The target is a transcriptional regulator from Cyanobacteriota, with the sequence: MKEMKMPTSDSYRESLIESLKDAEHAGGFIGAILEEKDPEPALLRNAIRKVIEARIRMNALSESAKEHHEKLDKMLTESGGSEIYCLVELLEALGFKLEITVADPEWSADSESTDFGESELSPEPANL

The starting binder is a nanobody (VHH) of 117 residues: QVQLVESGGGLVQAGDSLRLSCAASGRTSLIFLMGWFRQAPGKERERVASIITFSGKTDYADSVKGRFTISRDNAKRTLYLQMNTLKPEDTAVYYCAADRAFLYDYWGQGTQVTVSS

In silico complex, binder last:
Amino acid sequence: MKEMKMPTSDSYRESLIESLKDAEHAGGFIGAILEEKDPEPALLRNAIRKVIEARIRMNALSESAKEHHEKLDKMLTESGGSEIYCLVELLEALGFKLEITVADPEWSADSESTDFGESELSPEPANL
Amino acid sequence: QVQLVESGGGLVQAGDSLRLSCAASGRTSLIFLMGWFRQAPGKERERVASIITFSGKTDYADSVKGRFTISRDNAKRTLYLQMNTLKPEDTAVYYCAADRAFLYDYWGQGTQVTVSS
Repeated sequence: MKEMKMPTSDSYRESLIESLKDAEHAGGFIGAILEEKDPEPALLRNAIRKVIEARIRMNALSESAKEHHEKLDKMLTESGGSEIYCLVELLEALGFKLEITVADPEWSADSESTDFGESELSPEPANL
Repeated sequence: QVQLVESGGGLVQAGDSLRLSCAASGRTSLIFLMGWFRQAPGKERERVASIITFSGKTDYADSVKGRFTISRDNAKRTLYLQMNTLKPEDTAVYYCAADRAFLYDYWGQGTQVTVSS
């Protein structure tokens, strides 16, 4: 008796998108994507789109970020980011590790610096 | 190609504990979300627990909070579900699931858990 609809991948993935609202988790996610060996052509583009989606859900996507994303998304659609992956491989061969970290709040200089973390999240993102 | 194989199901009495395992093999890089689902006869499959692999953050259905614990052993590429204080309403086929990079969903074939009163 198979009348019930199985849960879709979209509802399952909602917890992952929600976790990307945490800036440190989003940075780690991008970093892991960049460390993938033999990445699928759409891998980086899709990963960035999910991070952007999380920021949109937070009403926290700046106009600058939107403009940069639109430009990058077009480029990634064409190339998959091959030059970016080549750079990451070179840096690793030279003994460096690329890490994506949250920018210093003081460096941001925005007087509304709390709009991203509007009170609902733990003050320690690493716990998420 | 990711393959998920569940084990650890069985018949137990109310109040007992069980530990389910899910071994992952194949191209397991970029599995960022794993979870346990269950489906009782005549009911829809529901999410029981999930874990974000890069942060360790977990989420649970209300019906299992405080009784079930999801965990993962990265070295063995194995997902676990510790089920304590089992109740007859926990009777279901339990499925392991994994999401690879928002591109692919993978499901195991399931393991039966039956809790008698």

The site combines a helical surface, bearing target Tyr12, Arg13, Leu16, Phe29, Ala32, Ile33 and Leu43, with an acidic loop containing Glu36, Asp38 and Glu40. All three complementarity-determining regions (CDRs) of the nanobody touch it. Residues are numbered sequentially along each chain, not by an antibody scheme. Structures and effects on binding alike are computed, and are presumably fair estimates rather than measurements.

The starting design serves as the current lead for the first round, p.Phe32Ala. Binder Phe32, in CDR1, rests against target Leu16, Phe29, Ala32 and Ile33. The mutant comes out far behind in the prediction, and the alanine cannot be placed with confidence. A methyl group probably leaves most of this hydrophobic patch uncovered.

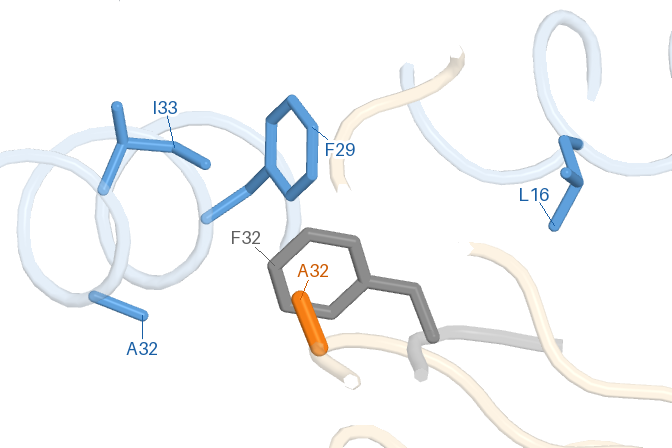
The mutation p.Phe32Ala, with the old side chain in gray, the new one in orange, and target Leu16, Phe29, Ala32 and Ile33 in blue. Throughout, dashed lines are the polar contacts of just the one model drawn; some don't hold up in repeat predictions, and the text doesn't count them.

Round two, p.Phe32Lys, replaces the same ring with a long, positively charged side chain. The change is predicted to destabilize the complex. No reliable pose emerges, but lysine's aliphatic stem may recover a little of the packing that alanine lacks, at the cost of bringing a charge into nonpolar surroundings.

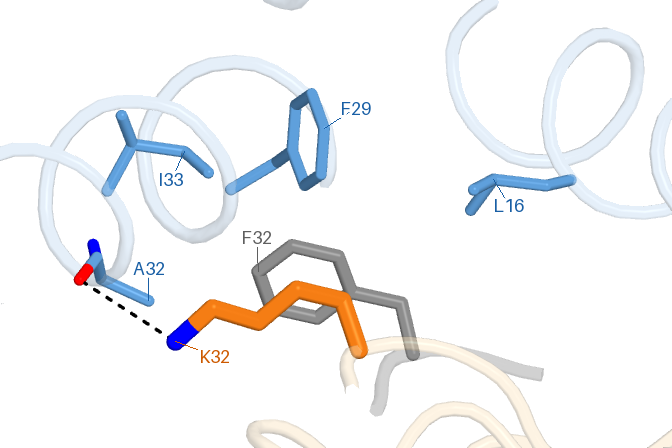
The mutation p.Phe32Lys beside target Leu16, Phe29, Ala32 and Ile33.

In round three, p.Leu30Trp enlarges a CDR1 residue that touches target Ala32, Ile33, Glu36 and Leu43. The modelled interaction gets weaker. The position of the tryptophan is uncertain; its rigid indole may be too bulky for the junction between the helices and the acidic loop.

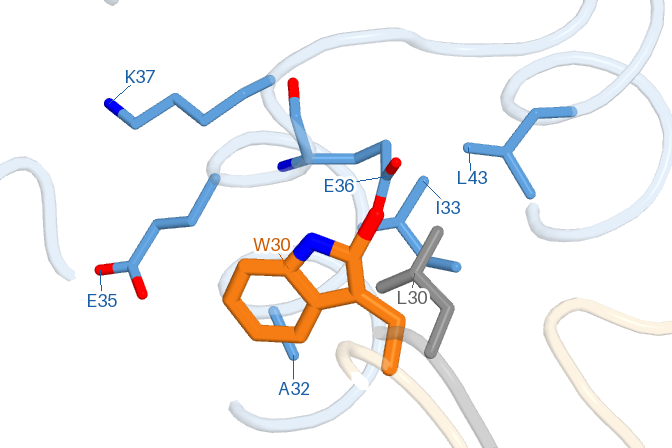
The mutation p.Leu30Trp with target Ala32, Ile33, Glu36 and Leu43.

Round four moves to CDR3 with p.Leu103Tyr, where the leucine only grazes target Arg13, Leu43 and Asn46. This mutation is expected to reduce affinity. There is no dependable model of the new contacts, and the sparse old ones do not explain the loss.

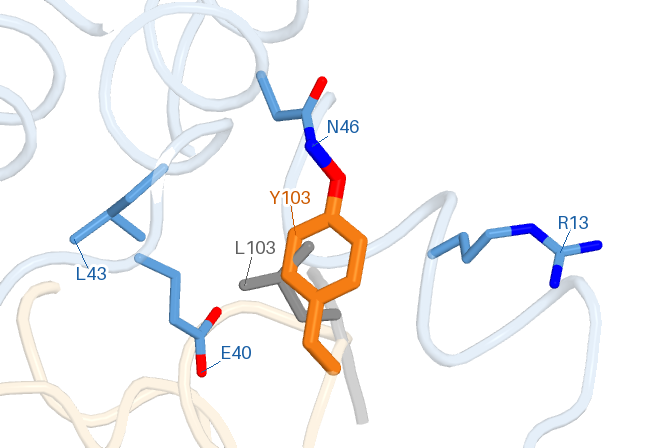
The mutation p.Leu103Tyr near target Arg13, Glu40, Leu43 and Asn46.

Round five, p.Asp99Asn, neutralizes a CDR3 aspartate that lies against target Arg13 and forms a salt bridge with it. The variant comes out about level in the prediction and is not carried forward. Binder Asn99 makes only marginal contact with target Tyr12 and Arg13. The bridge therefore seems to contribute little on balance, perhaps because binder Asp105 also pairs with that arginine.

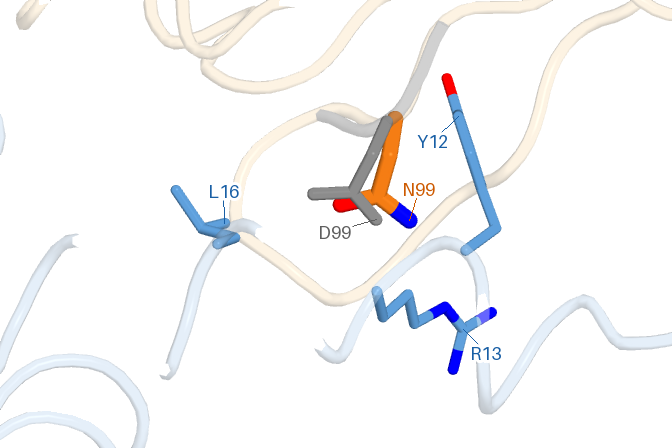
The mutation p.Asp99Asn with target Tyr12, Arg13 and Leu16.

In round six, p.Phe32Tyr adds a hydroxyl to the ring facing target Leu16, Phe29, Ala32 and Ile33. The modelled interaction gets much weaker, and no trustworthy pose is found. Aromatic character alone appears insufficient: the hydroxyl may crowd the patch or be buried without a hydrogen-bonding partner.

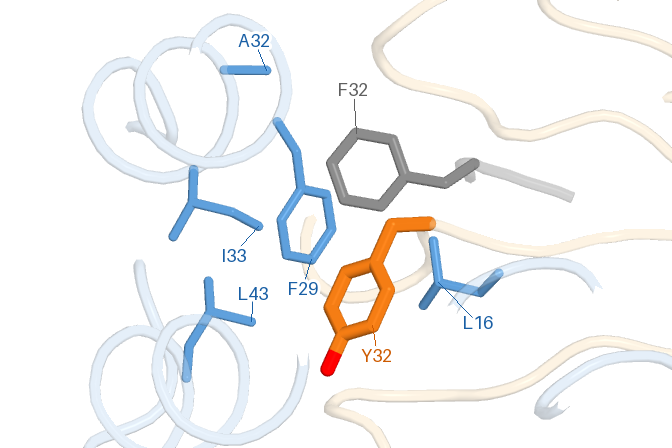
The mutation p.Phe32Tyr among target Leu16, Phe29, Ala32, Ile33 and Leu43.

Round seven, p.Tyr104Arg, alters a CDR3 residue in light contact with target Arg13 and Glu40. It is predicted to stabilize the complex greatly, and the mutant becomes the current lead. Binder Arg104 itself only brushes target Arg13, while its neighbour Leu103 now settles against target Glu40. Added positive charge may suit the nearby acidic loop, but these small contact changes do not account for so large a gain.

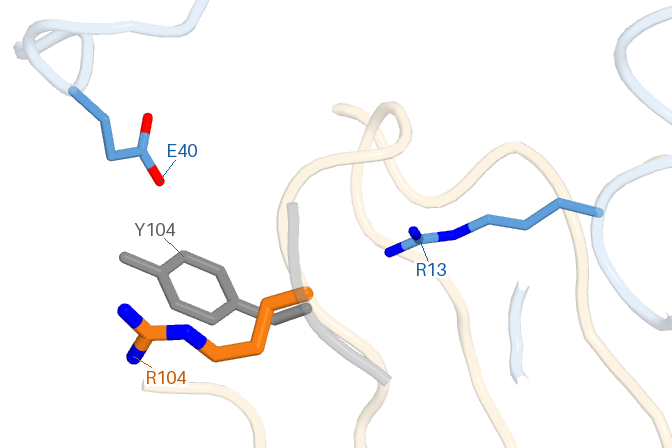
The mutation p.Tyr104Arg beside target Arg13 and Glu40.

With Arg104 retained in the binder, round eight introduces p.Phe102Leu. This CDR3 phenylalanine reaches target Arg13, Leu16, Ile17, Leu20, Phe29 and Lys50. The prediction puts the variant far behind the current lead. Leucine keeps target Arg13, Leu16 and Lys50 but loses the rest. Elsewhere, binder Leu33 loses its backbone hydrogen bond to target Tyr12 and its contact with Leu16, and binder Asp99 no longer packs against target Arg13. The smaller side chain probably underfills its site and loosens the surrounding interface.

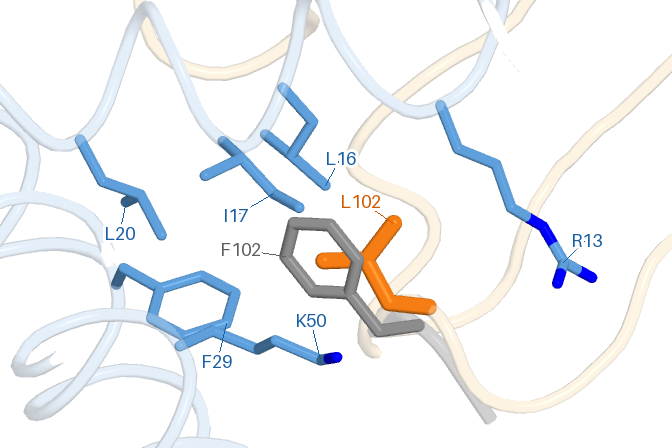
The mutation p.Phe102Leu with target Arg13, Leu16, Ile17, Leu20, Phe29 and Lys50.

Round nine, p.Leu30Gly, removes the side chain that meets target Ala32, Ile33, Glu36 and Leu43. A large reduction in affinity is expected. Glycine offers only a backbone hydrogen bond to target Glu36. Nearby packing is redistributed: binder Phe32 trades target Leu16 for Ile33, for example, and target Phe29 touches binder Phe54 in place of Phe102. Lost side-chain contact and a more flexible CDR1 are plausible causes.

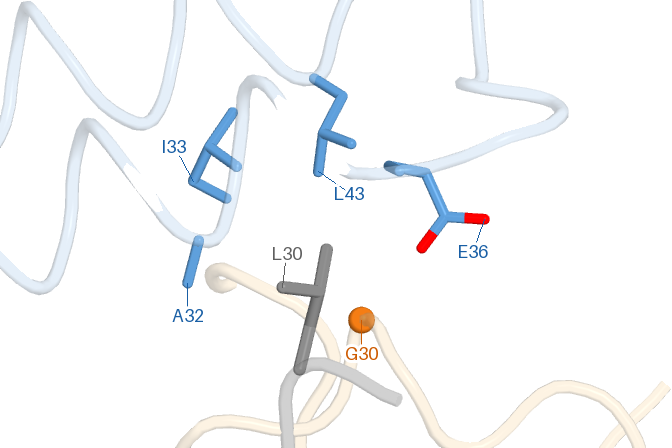
The mutation p.Leu30Gly near target Ala32, Ile33, Glu36 and Leu43.

In round ten, p.Phe32Ser replaces a ring that, in the current lead, contacts target Leu16, Phe29 and Ala32. The mutation is predicted to destabilize the complex severely and leaves the pose unresolved. Serine is both small and polar, so it presumably cannot cover the hydrophobic surface.

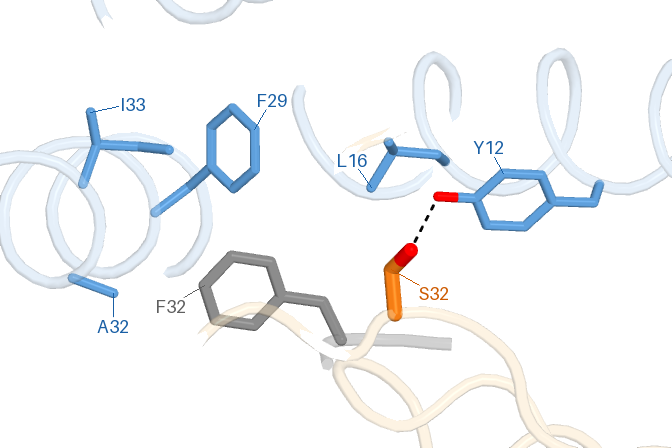
The mutation p.Phe32Ser with target Tyr12, Leu16, Phe29, Ala32 and Ile33.

Round eleven turns to CDR2 with p.Ile52His, where the isoleucine sits against target Ser15 and Leu16. The modelled interaction weakens sharply. The histidine has no reliable placement, but a flat, polar imidazole is likely a poor substitute for a branched hydrocarbon beside the target leucine.

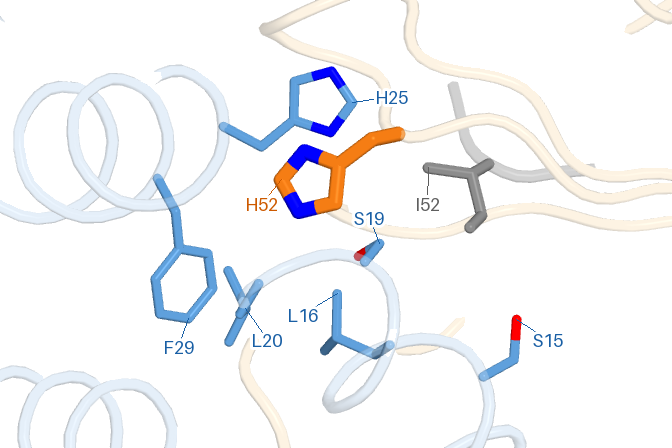
The mutation p.Ile52His among target Ser15, Leu16, Ser19, Leu20, His25 and Phe29.

Round twelve tests p.Leu33Met in CDR1. Binder Leu33 touches target Tyr12, Arg13 and Leu16, and its backbone hydrogen-bonds to the tyrosine. This variant falls far behind in the prediction, with no well-defined pose. Since methionine is also hydrophobic, the result suggests that leucine's compact, branched shape matters.

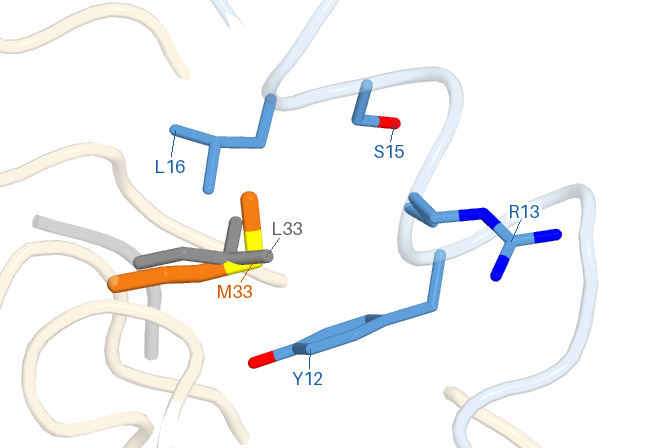
The mutation p.Leu33Met beside target Tyr12, Arg13, Ser15 and Leu16.

Round thirteen applies p.Phe32Tyr to the Arg104-bearing lead, where the ring meets target Leu16, Phe29 and Ala32. It is again expected to reduce affinity greatly, and again the binder cannot be confidently positioned. The agreement between the two backgrounds suggests that the patch itself disfavors the hydroxyl.

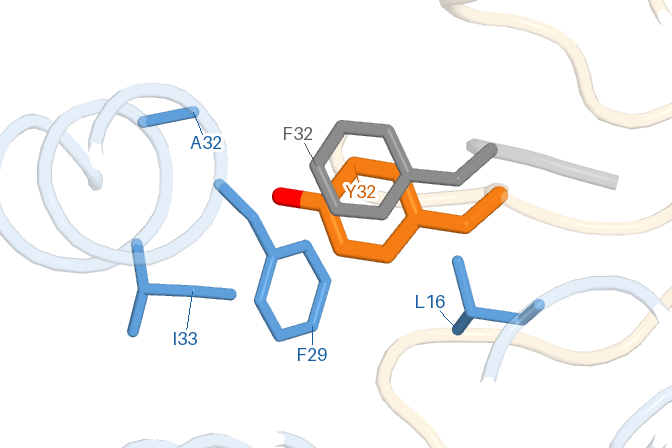
The mutation p.Phe32Tyr with target Leu16, Phe29, Ala32 and Ile33.

In round fourteen, p.Phe102Met substitutes a flexible chain for the ring spanning target Arg13, Leu16, Ile17, Leu20, Phe29 and Lys50. The modelled interaction becomes far weaker. Methionine loses target Leu20 and Phe29 while keeping the others, and the backbones of binder Ala101 and Met102 gain hydrogen bonds to target Asn46. Leucine also loses Leu20 and Phe29, which suggests that the ring's broad hydrophobic coverage is worth more than the added bonds.

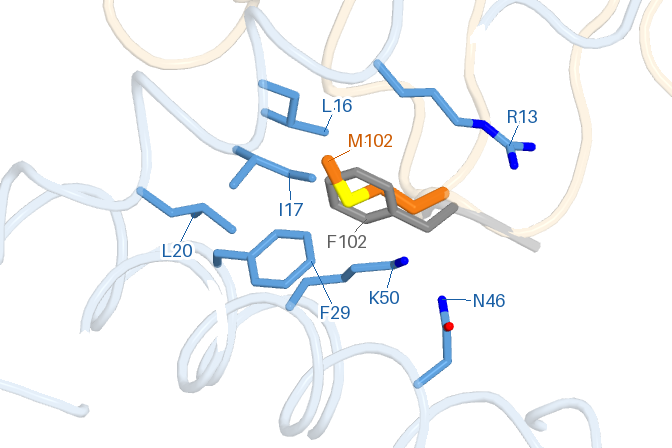
The mutation p.Phe102Met with target Arg13, Leu16, Ile17, Leu20, Phe29, Asn46 and Lys50.

Round fifteen, p.Leu30Asn, places a polar residue of similar size where leucine contacts target Ala32, Ile33, Glu36 and Leu43. It is expected to enhance affinity, and the mutant becomes the current lead. The pose shifts: binder Asn30 lies along target Glu36, Pro39 and Glu40, hydrogen-bonding to the backbone of Asp38 and Glu40 and, through its own backbone, to Glu36. Binder Phe32 gains target Ile33 and Leu43. Binder Arg27 moves a salt bridge from target Glu36 to Asp38 and releases the latter's backbone, while binder Ser29 loses its hydrogen bond to target Glu36. Taken with tryptophan and glycine, this suggests that the position suits a medium-sized side chain, particularly an amide able to engage the loop's backbone.

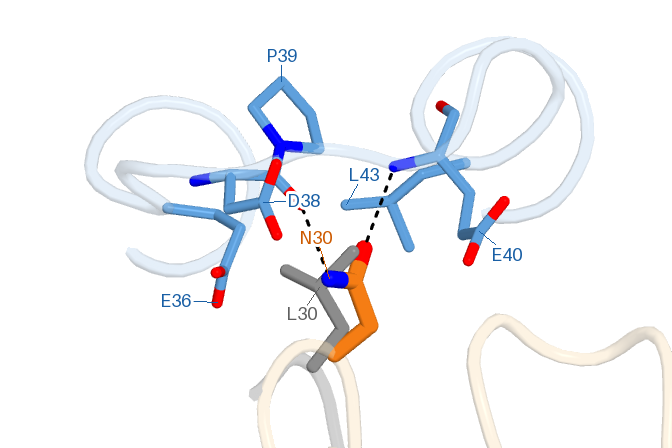
The mutation p.Leu30Asn, with the old binder laid onto the new pose, beside target Glu36, Asp38, Pro39, Glu40 and Leu43.

The best design overall is p.Leu30Asn/p.Tyr104Arg, which comes out far ahead of the start in the prediction and has a confidently modelled interface. Its sequence is: QVQLVESGGGLVQAGDSLRLSCAASGRTSNIFLMGWFRQAPGKERERVASIITFSGKTDYADSVKGRFTISRDNAKRTLYLQMNTLKPEDTAVYYCAADRAFLRDYWGQGTQVTVSS

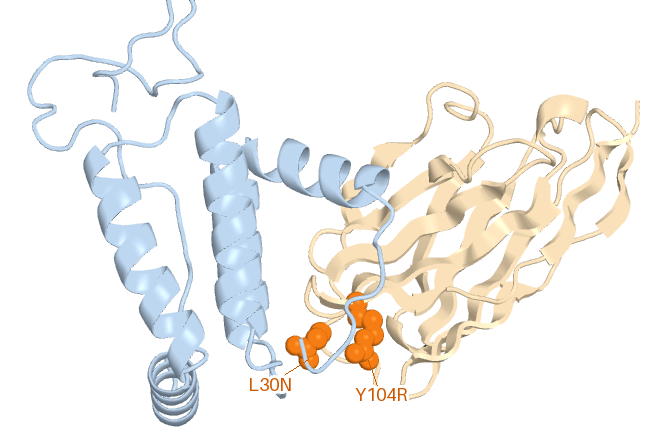
The whole final complex, with the target in pale blue, the binder in pale orange, and the side chains changed by p.Leu30Asn/p.Tyr104Arg as orange spheres.

The predictions favor a binder that meets the target's helices with closely fitting hydrophobic side chains. In the final model, binder Phe32 covers target Ala32, Ile33 and Leu43, and binder Phe102 spans a surface including target Leu16, Phe29, Ile33 and Leu43. Binder Leu33 and Ile52 supply branched aliphatic packing around target Leu16, and the former also touches Tyr12.

Around this core, the predictions favor polar and basic partners for the target's acidic loops: asparagine at binder position 30 to hydrogen-bond with the backbone, supported by salt bridges from binder Arg27 and Arg100, neither of which is varied. Arginine is also preferred to tyrosine at position 104; it pairs with target Glu3 in the final model, although that need not be the source of its advantage. The charge on binder Asp99 appears dispensable. The changes to avoid, on this computed evidence, are shrinking either phenylalanine, adding polarity at 32, and introducing glycine or tryptophan at 30, methionine at 33, histidine at 52 or tyrosine at 103.